Redesigning the interface of a nanobody against a DUF2188 protein

The starting design is a nanobody modelled against a DUF2188 domain-containing protein from a Flavobacteriales bacterium. It sits against a target helix, while its CDR3 loop runs alongside the target's N-terminal segment. Every structure and change in binding described here is a computational prediction, not an experimental observation.

Target sequence: MRTPVEMSTERYRVELRFDGTWIAVREGSTRPAVRASTLDEACRRIVVIAKWWNAQVVVHHNGTEYLYEP

Starting nanobody: EVQLVESGGGVVQPGGSLRLSCAASGSIFSSSNIAWYRQAPGKQRELVALITKEGETDSADSVKGRFTISRVNAKDTVYLQMNSLRPEDTALYYCYMVHPVGGWRLHYWGQGTLVTVSS

The predicted pose of the binder on its target:
């Protein structure tokens, strides 16, 4: 028997932390799914995770927020 | 009905290796995303590694370089190769499968297989 659980519009937000670390975190969560030293590395990792969940990736960079489309 | 059955757990010394298997019944395996999770006593369940239906993978930092997830769709089976095992890898390991259908996600958990790393 399958277990239908949810309709999902999940999003991951990629942002630069105060300490200079790039993080990717699911909206509504405080625990990062990815920590990386560069934006490119953070995006490369979070794209796989987001694809696994059928979720979107949003990047906050230099005061601008955009949907990441690889 | 879809079922996930894990196997391959056991007791092993530090530095040893194990390979976990998760066999899926039913016809949806090849179109599903698969992950391994683990839960140690007194800790929250954590993601270990994931693999998409297309074969792309990601692993938790704590196991990167030591654990490898892979899948063989012809056998409806996903594997976790665990090398260089450490006592902190001791946990119950679960297979988790997600299958998208019409805007919904069907998800399935296995029963878990126990891995104990001790000297």
């Amino acid at each position: 028997m399958r277990t239908p659980v949810e309709m999902s519009t999940e999003r991951y937000r990629v942002e630069l932390r105060f300490d200079g670390t790039w993080i990717a975190v699911r909206e509504g969560s405080t625990r990062p799914a990815v920590r990386a030293s560069t934006l490119d590395e953070a995006c490369r990792r979070i794209v796989v995770i987001a694809k696994w969940w059928n979720a979107q990736v949003v990047v906050h960079h230099n005061g601008t927020e955009y949907l990441y489309e690889p | 009905e879809v079922q996930l059955v894990e196997s391959g757990g056991g007791v092993v010394q530090p530095g040893g290796s194990l390979r976990l298997s998760c066999a899926a019944s039913g016809s949806i395996f090849s179109s599903s995303n698969i992950a391994w999770y683990r839960q140690a006593p007194g800790k929250q369940r954590e993601l270990v590694a994931l693999i998409t239906k297309e074969g792309e993978t990601d692993s938790a930092d704590s196991v990167k370089g030591r654990f490898t997830i892979s899948r063989v769709n012809a056998k409806d089976t996903v594997y976790l190769q665990m090398n260089s095992l450490r006592p902190e890898d001791t946990a119950l390991y679960y297979c988790y499968m997600v299958h998208p259908v019409g805007g919904w996600r069907l998800h399935y958990w296995g029963q878990g297989t126990l891995v104990t790393v001790s000297s």

Residues are numbered sequentially along each chain, not by an antibody scheme. On the helix, target Trp52 is surrounded by binder Asn33, Ala35, Leu50, Thr52, Tyr96 and Val98, and hydrogen bonds to the binder backbone at Ile34 and Ile51. Nearby, binder Glu56 forms a salt bridge with target Lys51, and binder Asp58 and Asp61 pair with target Arg45. Binder residues 104 to 108 meet the target between Arg2 and Glu10. Each candidate is made from the running best, initially this design.

The first candidate, N33Y+W104M, is predicted to bind more weakly than the start. In CDR1, Tyr33 lies against target Lys51 and Trp52 but lacks the hydrogen bond from Asn33 to the Trp52 backbone. Binder Thr52 and Glu56 also lose packing, although binder Arg105 picks up a bond to that backbone. In CDR3, Trp104 rests on target Glu6, whereas Met104 only grazes Pro4, Val5 and Met7. Either substitution could account for the loss.

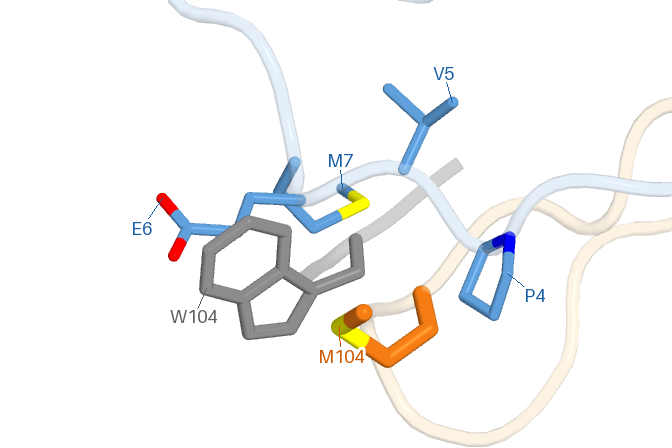
W104M beside target Pro4, Val5, Glu6 and Met7, with the old side chain in gray, the new one in orange and target residues in blue. Dashes in these pictures mark polar contacts in a single prediction; the text follows the consensus of the predictions, so the two can differ.

N33L on its own is strongly disfavored by the calculation, and the nanobody can no longer be placed reliably. Leucine is close to asparagine in size, but its side chain cannot hydrogen bond to the backbone of target Trp52. This suggests that the polar amide matters here, beyond the space it fills.

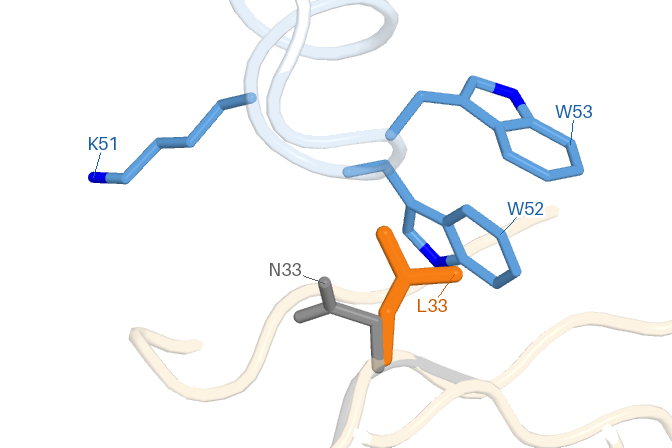
N33L, overlaid on the earlier design's pose, with target Lys51, Trp52 and Trp53.

A35L+W104F is much less likely to bind, by the model, and yields no trustworthy complex. Ala35 in CDR1 touches target Trp52 with just a methyl group, so leucine may crowd the ring. Phenylalanine also shrinks the aromatic surface that position 104 offers target Glu6, and the two effects cannot be separated.

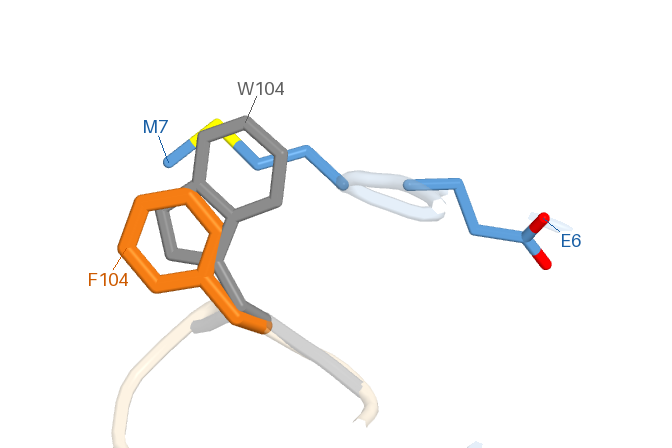
W104F, overlaid on the earlier design's pose, near target Glu6 and Met7.

Y96E, at the base of CDR3, is expected to hurt badly. Tyr96 lies against target Trp52 and Trp53, while the glutamate variant has no dependable bound structure. A likely reason is that it removes aromatic packing and puts a charge where shedding water would be costly.

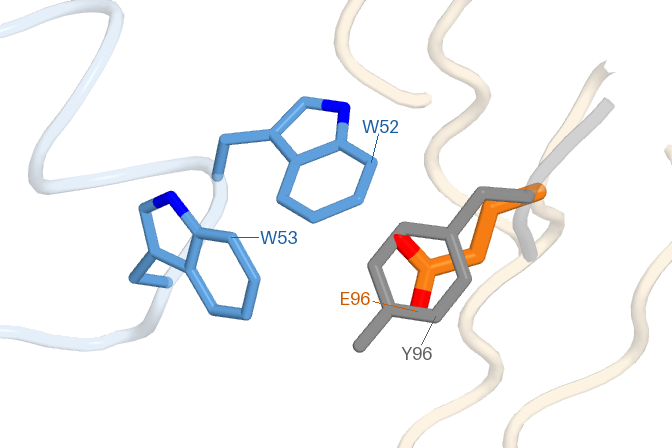
Y96E with target Trp52 and Trp53.

The CDR2 pair T52W+E56Q is predicted to bind far more weakly. In the running best, binder Thr52 borders target Trp52, and Glu56 touches target Val48 while pairing with Lys51. The variant's placement is uncertain, but a bulky indole could obstruct the pocket, and neutral glutamine cannot keep a salt bridge.

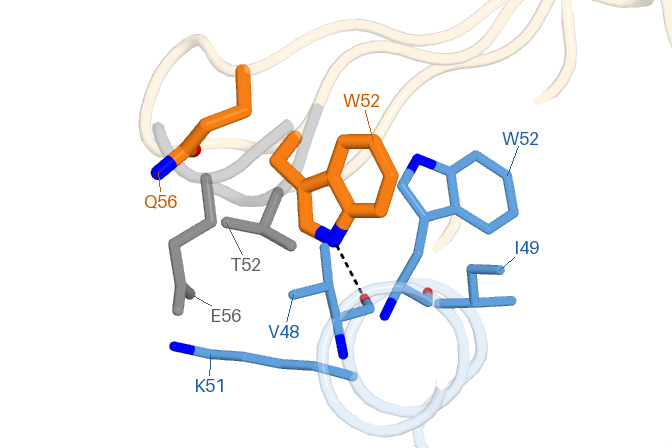
T52W and E56Q among target Val48, Ile49, Lys51 and Trp52.

R105Y in CDR3 leaves predicted binding about the same. Arginine's salt bridge to target Glu10 and hydrogen bond to Ser8 give way to tyrosine packing against target Met7 and Asn54. Both residues bond to the backbones of target Val5 and Trp53. The exchange of polar contacts for packing appears roughly even, and the start remains the running best.

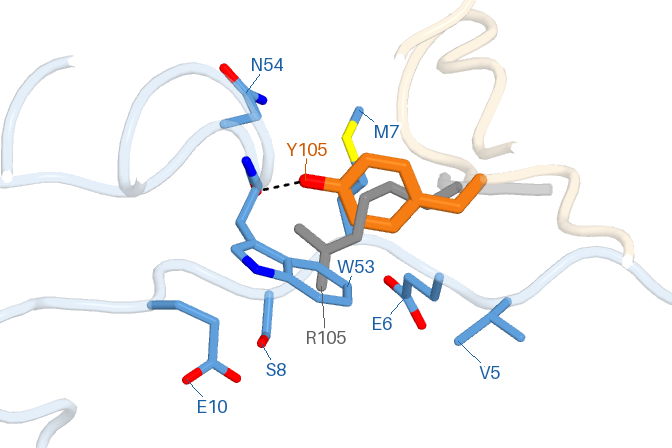
R105Y with target Val5, Met7, Ser8, Glu10, Trp53 and Asn54.

The calculation disfavors D58G. Asp58 in CDR2 pairs with target Arg45 and touches Ile49, and with glycine there the model settles on no clear arrangement. Having no side chain, glycine can replace neither interaction, and it may also loosen the local backbone.

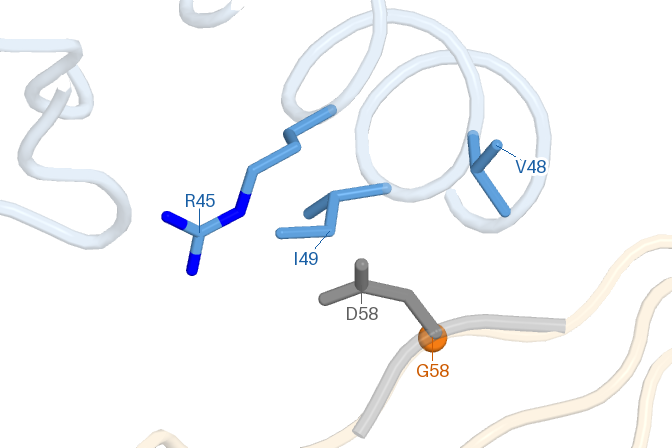
D58G facing target Arg45, Val48 and Ile49.

R105Y+L106Q is about as likely to bind as the running best, by the model. Tyr105 keeps the main-chain bond to target Val5 and rests against Val5, Met7 and Asn54. Leu106 contacts target Arg2 and Pro4, whereas Gln106 merely brushes Pro4. The leucine's packing therefore seems dispensable, at least alongside Tyr105. Neither substitution is kept.

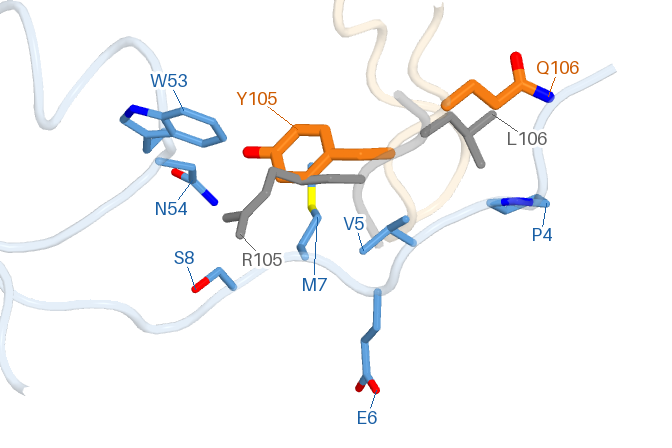
R105Y and L106Q with target Pro4 through Ser8, Trp53 and Asn54.

N33M+G103L is expected to hurt severely, and no credible binding mode emerges. Methionine, like tyrosine and leucine before it, cannot reproduce the amide bond from Asn33 to the target Trp52 backbone. However, Gly103 only skims target Glu6 and Met7 and may permit a CDR3 bend that leucine resists, so position 33 need not be the whole cause.

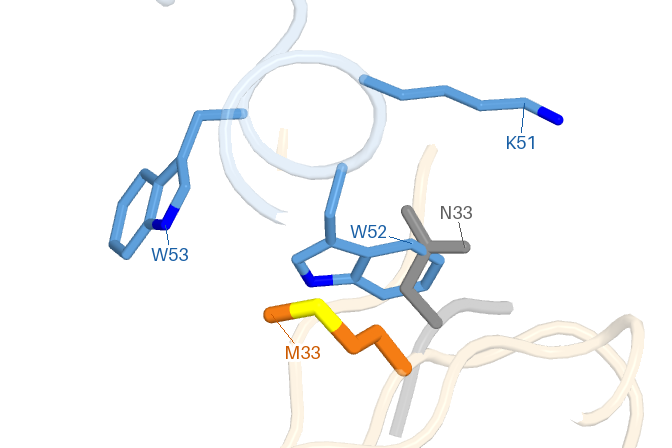
N33M next to target Lys51, Trp52 and Trp53.

H107D in CDR3 is predicted to bind more tightly. His107 leans on target Thr3 and Val5, whereas Asp107 makes a backbone hydrogen bond to target Arg2, and binder Arg105 gains packing against target Met7. A negative side chain plausibly suits the neighborhood of the positive Arg2, and the loop may settle differently as a result. H107D is carried forward in the new running best.

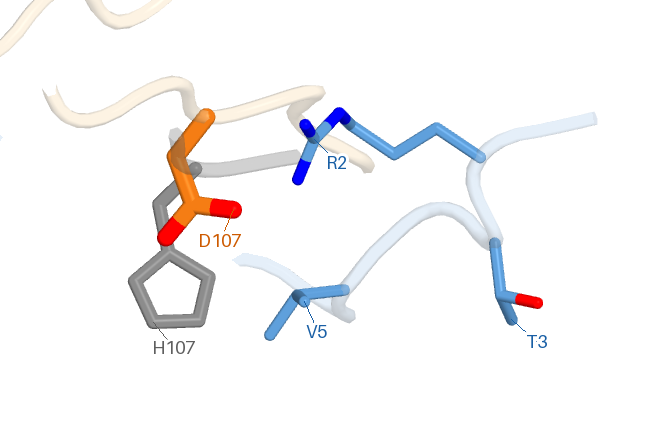
H107D alongside target Arg2, Thr3 and Val5.

Changing that position again with D107S makes the design less likely to bind, by the model. The backbone bond to target Arg2 is replaced by a main-chain bond with Thr3. Serine is small and polar but uncharged, which suggests that aspartate contributes more than the removal of histidine's bulk. Asp107 stays.

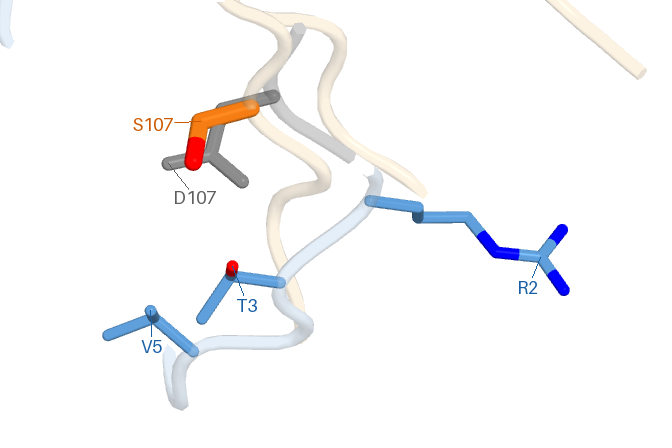
D107S alongside target Arg2, Thr3 and Val5.

D58E is neither favored nor disfavored by the calculation. Glutamate preserves the salt bridge to target Arg45 and the contact with Ile49, and its longer chain adds packing against Arg45 and Val48. In the framework, binder Asp61 gains a bond to the target Arg35 backbone, while binder Lys64 approaches the similarly charged target Arg44. These changes may cancel, and Asp58 is retained.

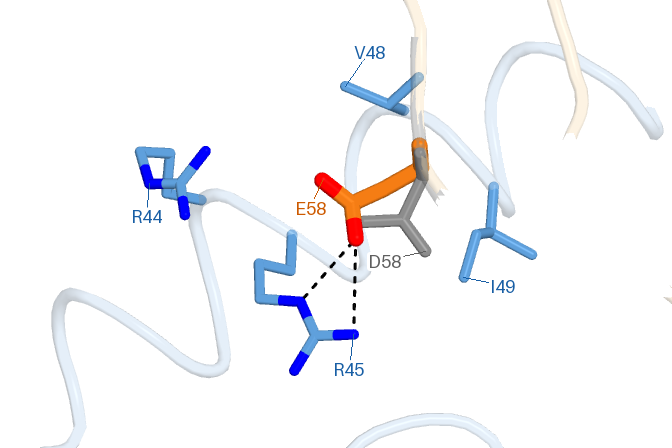
D58E with target Arg44, Arg45, Val48 and Ile49.

With E54Y+R105Y, the nanobody is predicted to bind much more weakly. Glu54 in CDR2 hardly reaches target Lys51, and Tyr54 finds no consistent partner. At position 105, tyrosine does what arginine now does in the running best, bonding to the target Val5 backbone and lying against Val5 and Met7. The contacts do not explain this drop. The earlier neutral result for R105Y casts suspicion on E54Y, but that comparison lacked Asp107.

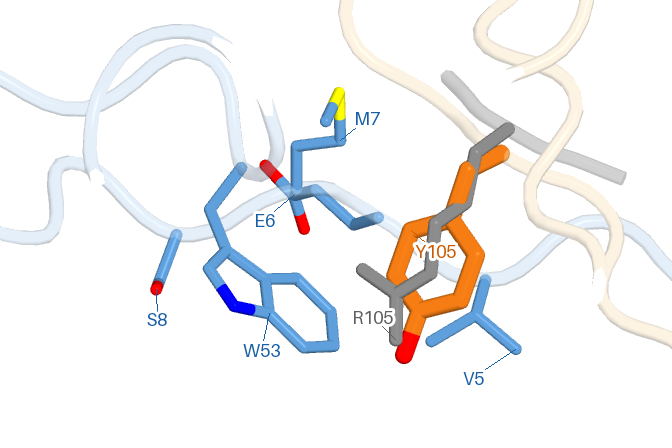
R105Y with target Val5 through Ser8 and Trp53.

D58H+R105L is expected to hurt. His58 still touches target Ile49 but forms no salt bridge with Arg45, and binder Ser59 loses its backbone bond to that arginine. Leu105 keeps the main-chain bond to target Val5 and the contact with Met7, but no longer packs against Val5, while binder Leu106 loses target Arg2. Both patches give something up, so neither substitution can be singled out.

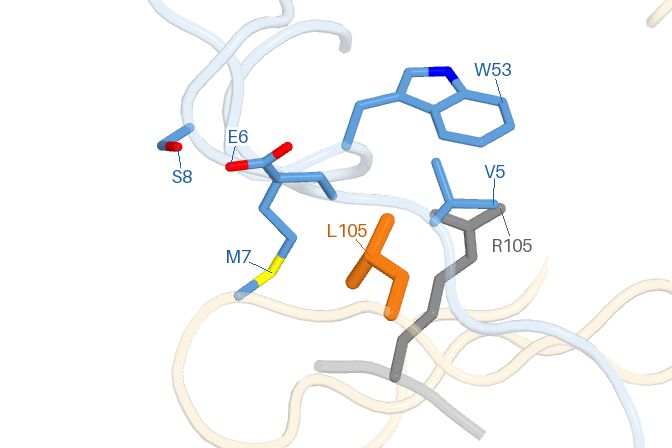
R105L with target Val5 through Ser8 and Trp53.

The calculation heavily disfavors L50W+Y96E, leaving the bound geometry unresolved. Leu50 in CDR2 normally fits against target Ile49 and Trp52, and Tyr96 against Trp52 and Trp53. Since Y96E alone carries a large predicted penalty in the starting design, this pair says little about whether tryptophan fits at position 50.

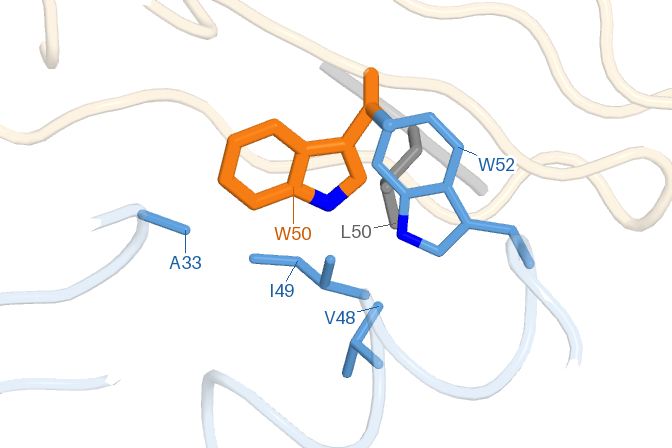
L50W among target Ala33, Val48, Ile49 and Trp52.

E56L+D58F is predicted to bind about as tightly as the running best. Leu56 keeps contact with target Val48 but gives up Lys51. Phe58 loses the salt bridge to target Arg45 and instead spreads over Val34, Arg45, Val48 and Ile49. Nonpolar packing apparently can make up for charge pairing on this side of the helix, although the pair is not adopted.

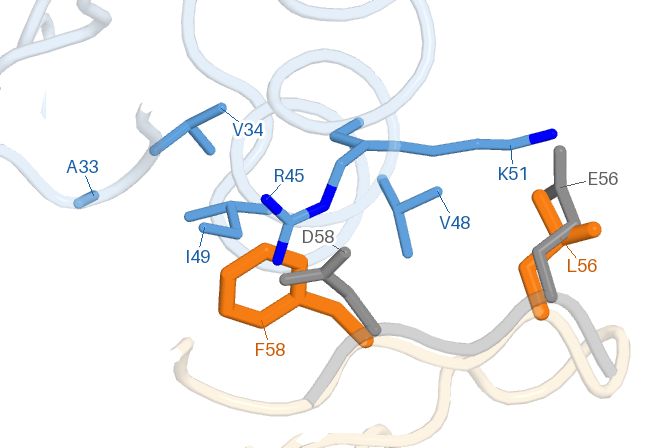
D58F and E56L with target Val34, Arg45, Val48, Ile49 and Lys51.

Y96V+L106D is far less likely to bind, by the model, which finds no convincing placement. Valine is hydrophobic but probably too short to replace the Tyr96 ring against target Trp52 and Trp53. Aspartate also removes the nonpolar side chain with which Leu106 meets target Arg2 and Pro4. The earlier tolerance of Gln106 points toward position 96, though a charge at 106 could have its own cost.

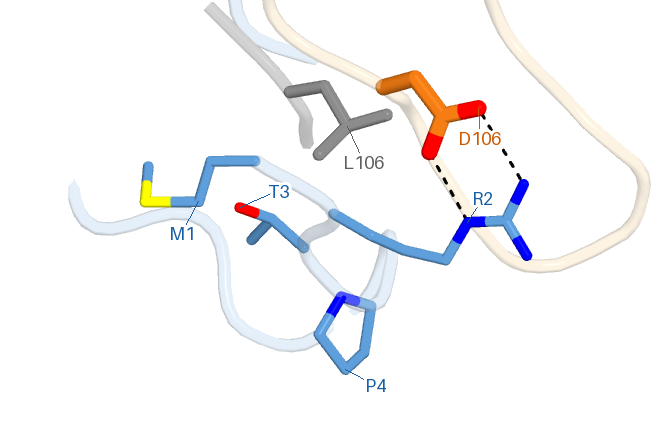
L106D near target Met1, Arg2, Thr3 and Pro4.

L50Y+W104Y is expected to hurt greatly, and its contacts cannot be assigned reliably. A rigid tyrosine may be too large for the space Leu50 occupies beside target Ile49 and Trp52. At position 104, it offers less surface than the tryptophan that now covers target Pro4, Val5 and Glu6. Either or both could be responsible.

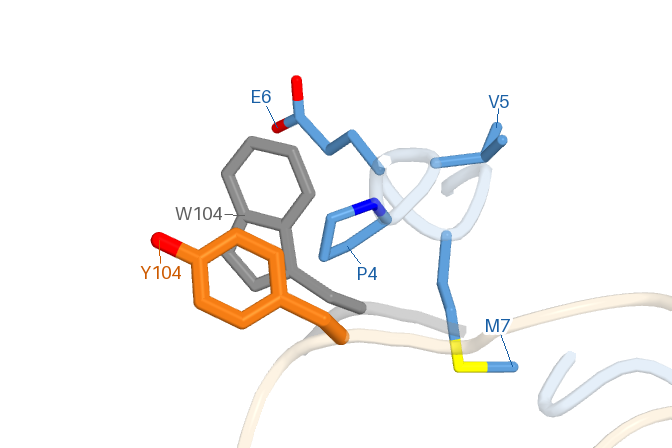
W104Y, overlaid on the earlier design's pose, with target Pro4 through Met7.

D58F+P100F is favored by the calculation and becomes the running best. Phe58 trades the salt bridge for packing across target Val34, Arg45 and Ile49. In CDR3, Pro100 has no stable partner, whereas Phe100 reaches target Met7, Trp53 and Asn54, linking the N-terminal segment to the end of the helix. Binder Arg105 shifts its packing from target Met7 to Trp53, and binder Leu106 loses target Arg2. Because D58F is neutral when paired with E56L, the new surface at position 100 is a plausible source of the gain, but neither phenylalanine is tested alone.

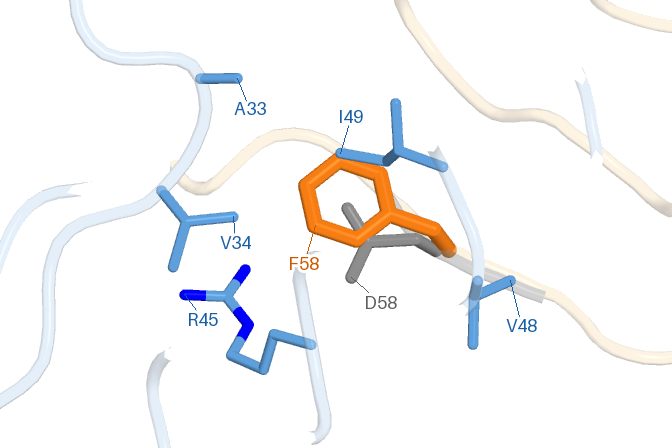
D58F with target Ala33, Val34, Arg45, Val48 and Ile49.

The best design overall carries D58F+P100F+H107D and is predicted to bind far more tightly than the start, with moderate confidence in its modelled interface. Here Asp107 also forms a salt bridge with target Arg2, and binder Gly103 makes a main-chain bond with target Met7. Some like charges lie close together: binder Lys64 near target Arg45, and binder Arg105 near target Arg26.

Final nanobody: EVQLVESGGGVVQPGGSLRLSCAASGSIFSSSNIAWYRQAPGKQRELVALITKEGETFSADSVKGRFTISRVNAKDTVYLQMNSLRPEDTALYYCYMVHFVGGWRLDYWGQGTLVTVSS

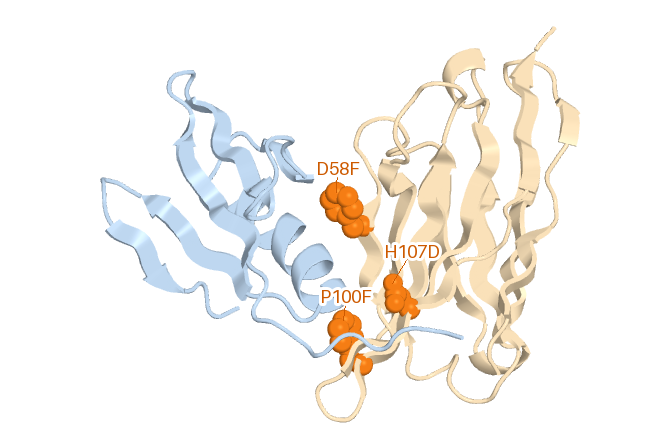
The whole final complex, with the target in pale blue, the binder in pale orange and the side chains changed by D58F, P100F and H107D as orange spheres.

The predictions favor a binder that encloses target Trp52 closely, with a hydrogen-bonding asparagine at position 33 and an aromatic tyrosine at 96. They also support keeping the small Ala35 and Thr52, the aliphatic Leu50 and the broad ring of Trp104, although that evidence comes only from paired substitutions. Around this core, they favor an acidic residue at 107 near target Arg2, together with phenylalanines at 58 and 100 covering the target's Val34 and Ile49 patch and its Met7 and Trp53 patch. Binder position 105 keeps its backbone bond to target Val5 with several side chains, and position 58 can accept either an acid or a large nonpolar ring. The changes to avoid, by these predictions, are adding bulk or charge around target Trp52, removing the amide at binder position 33, and giving up a salt bridge at 58 without supplying packing in its place.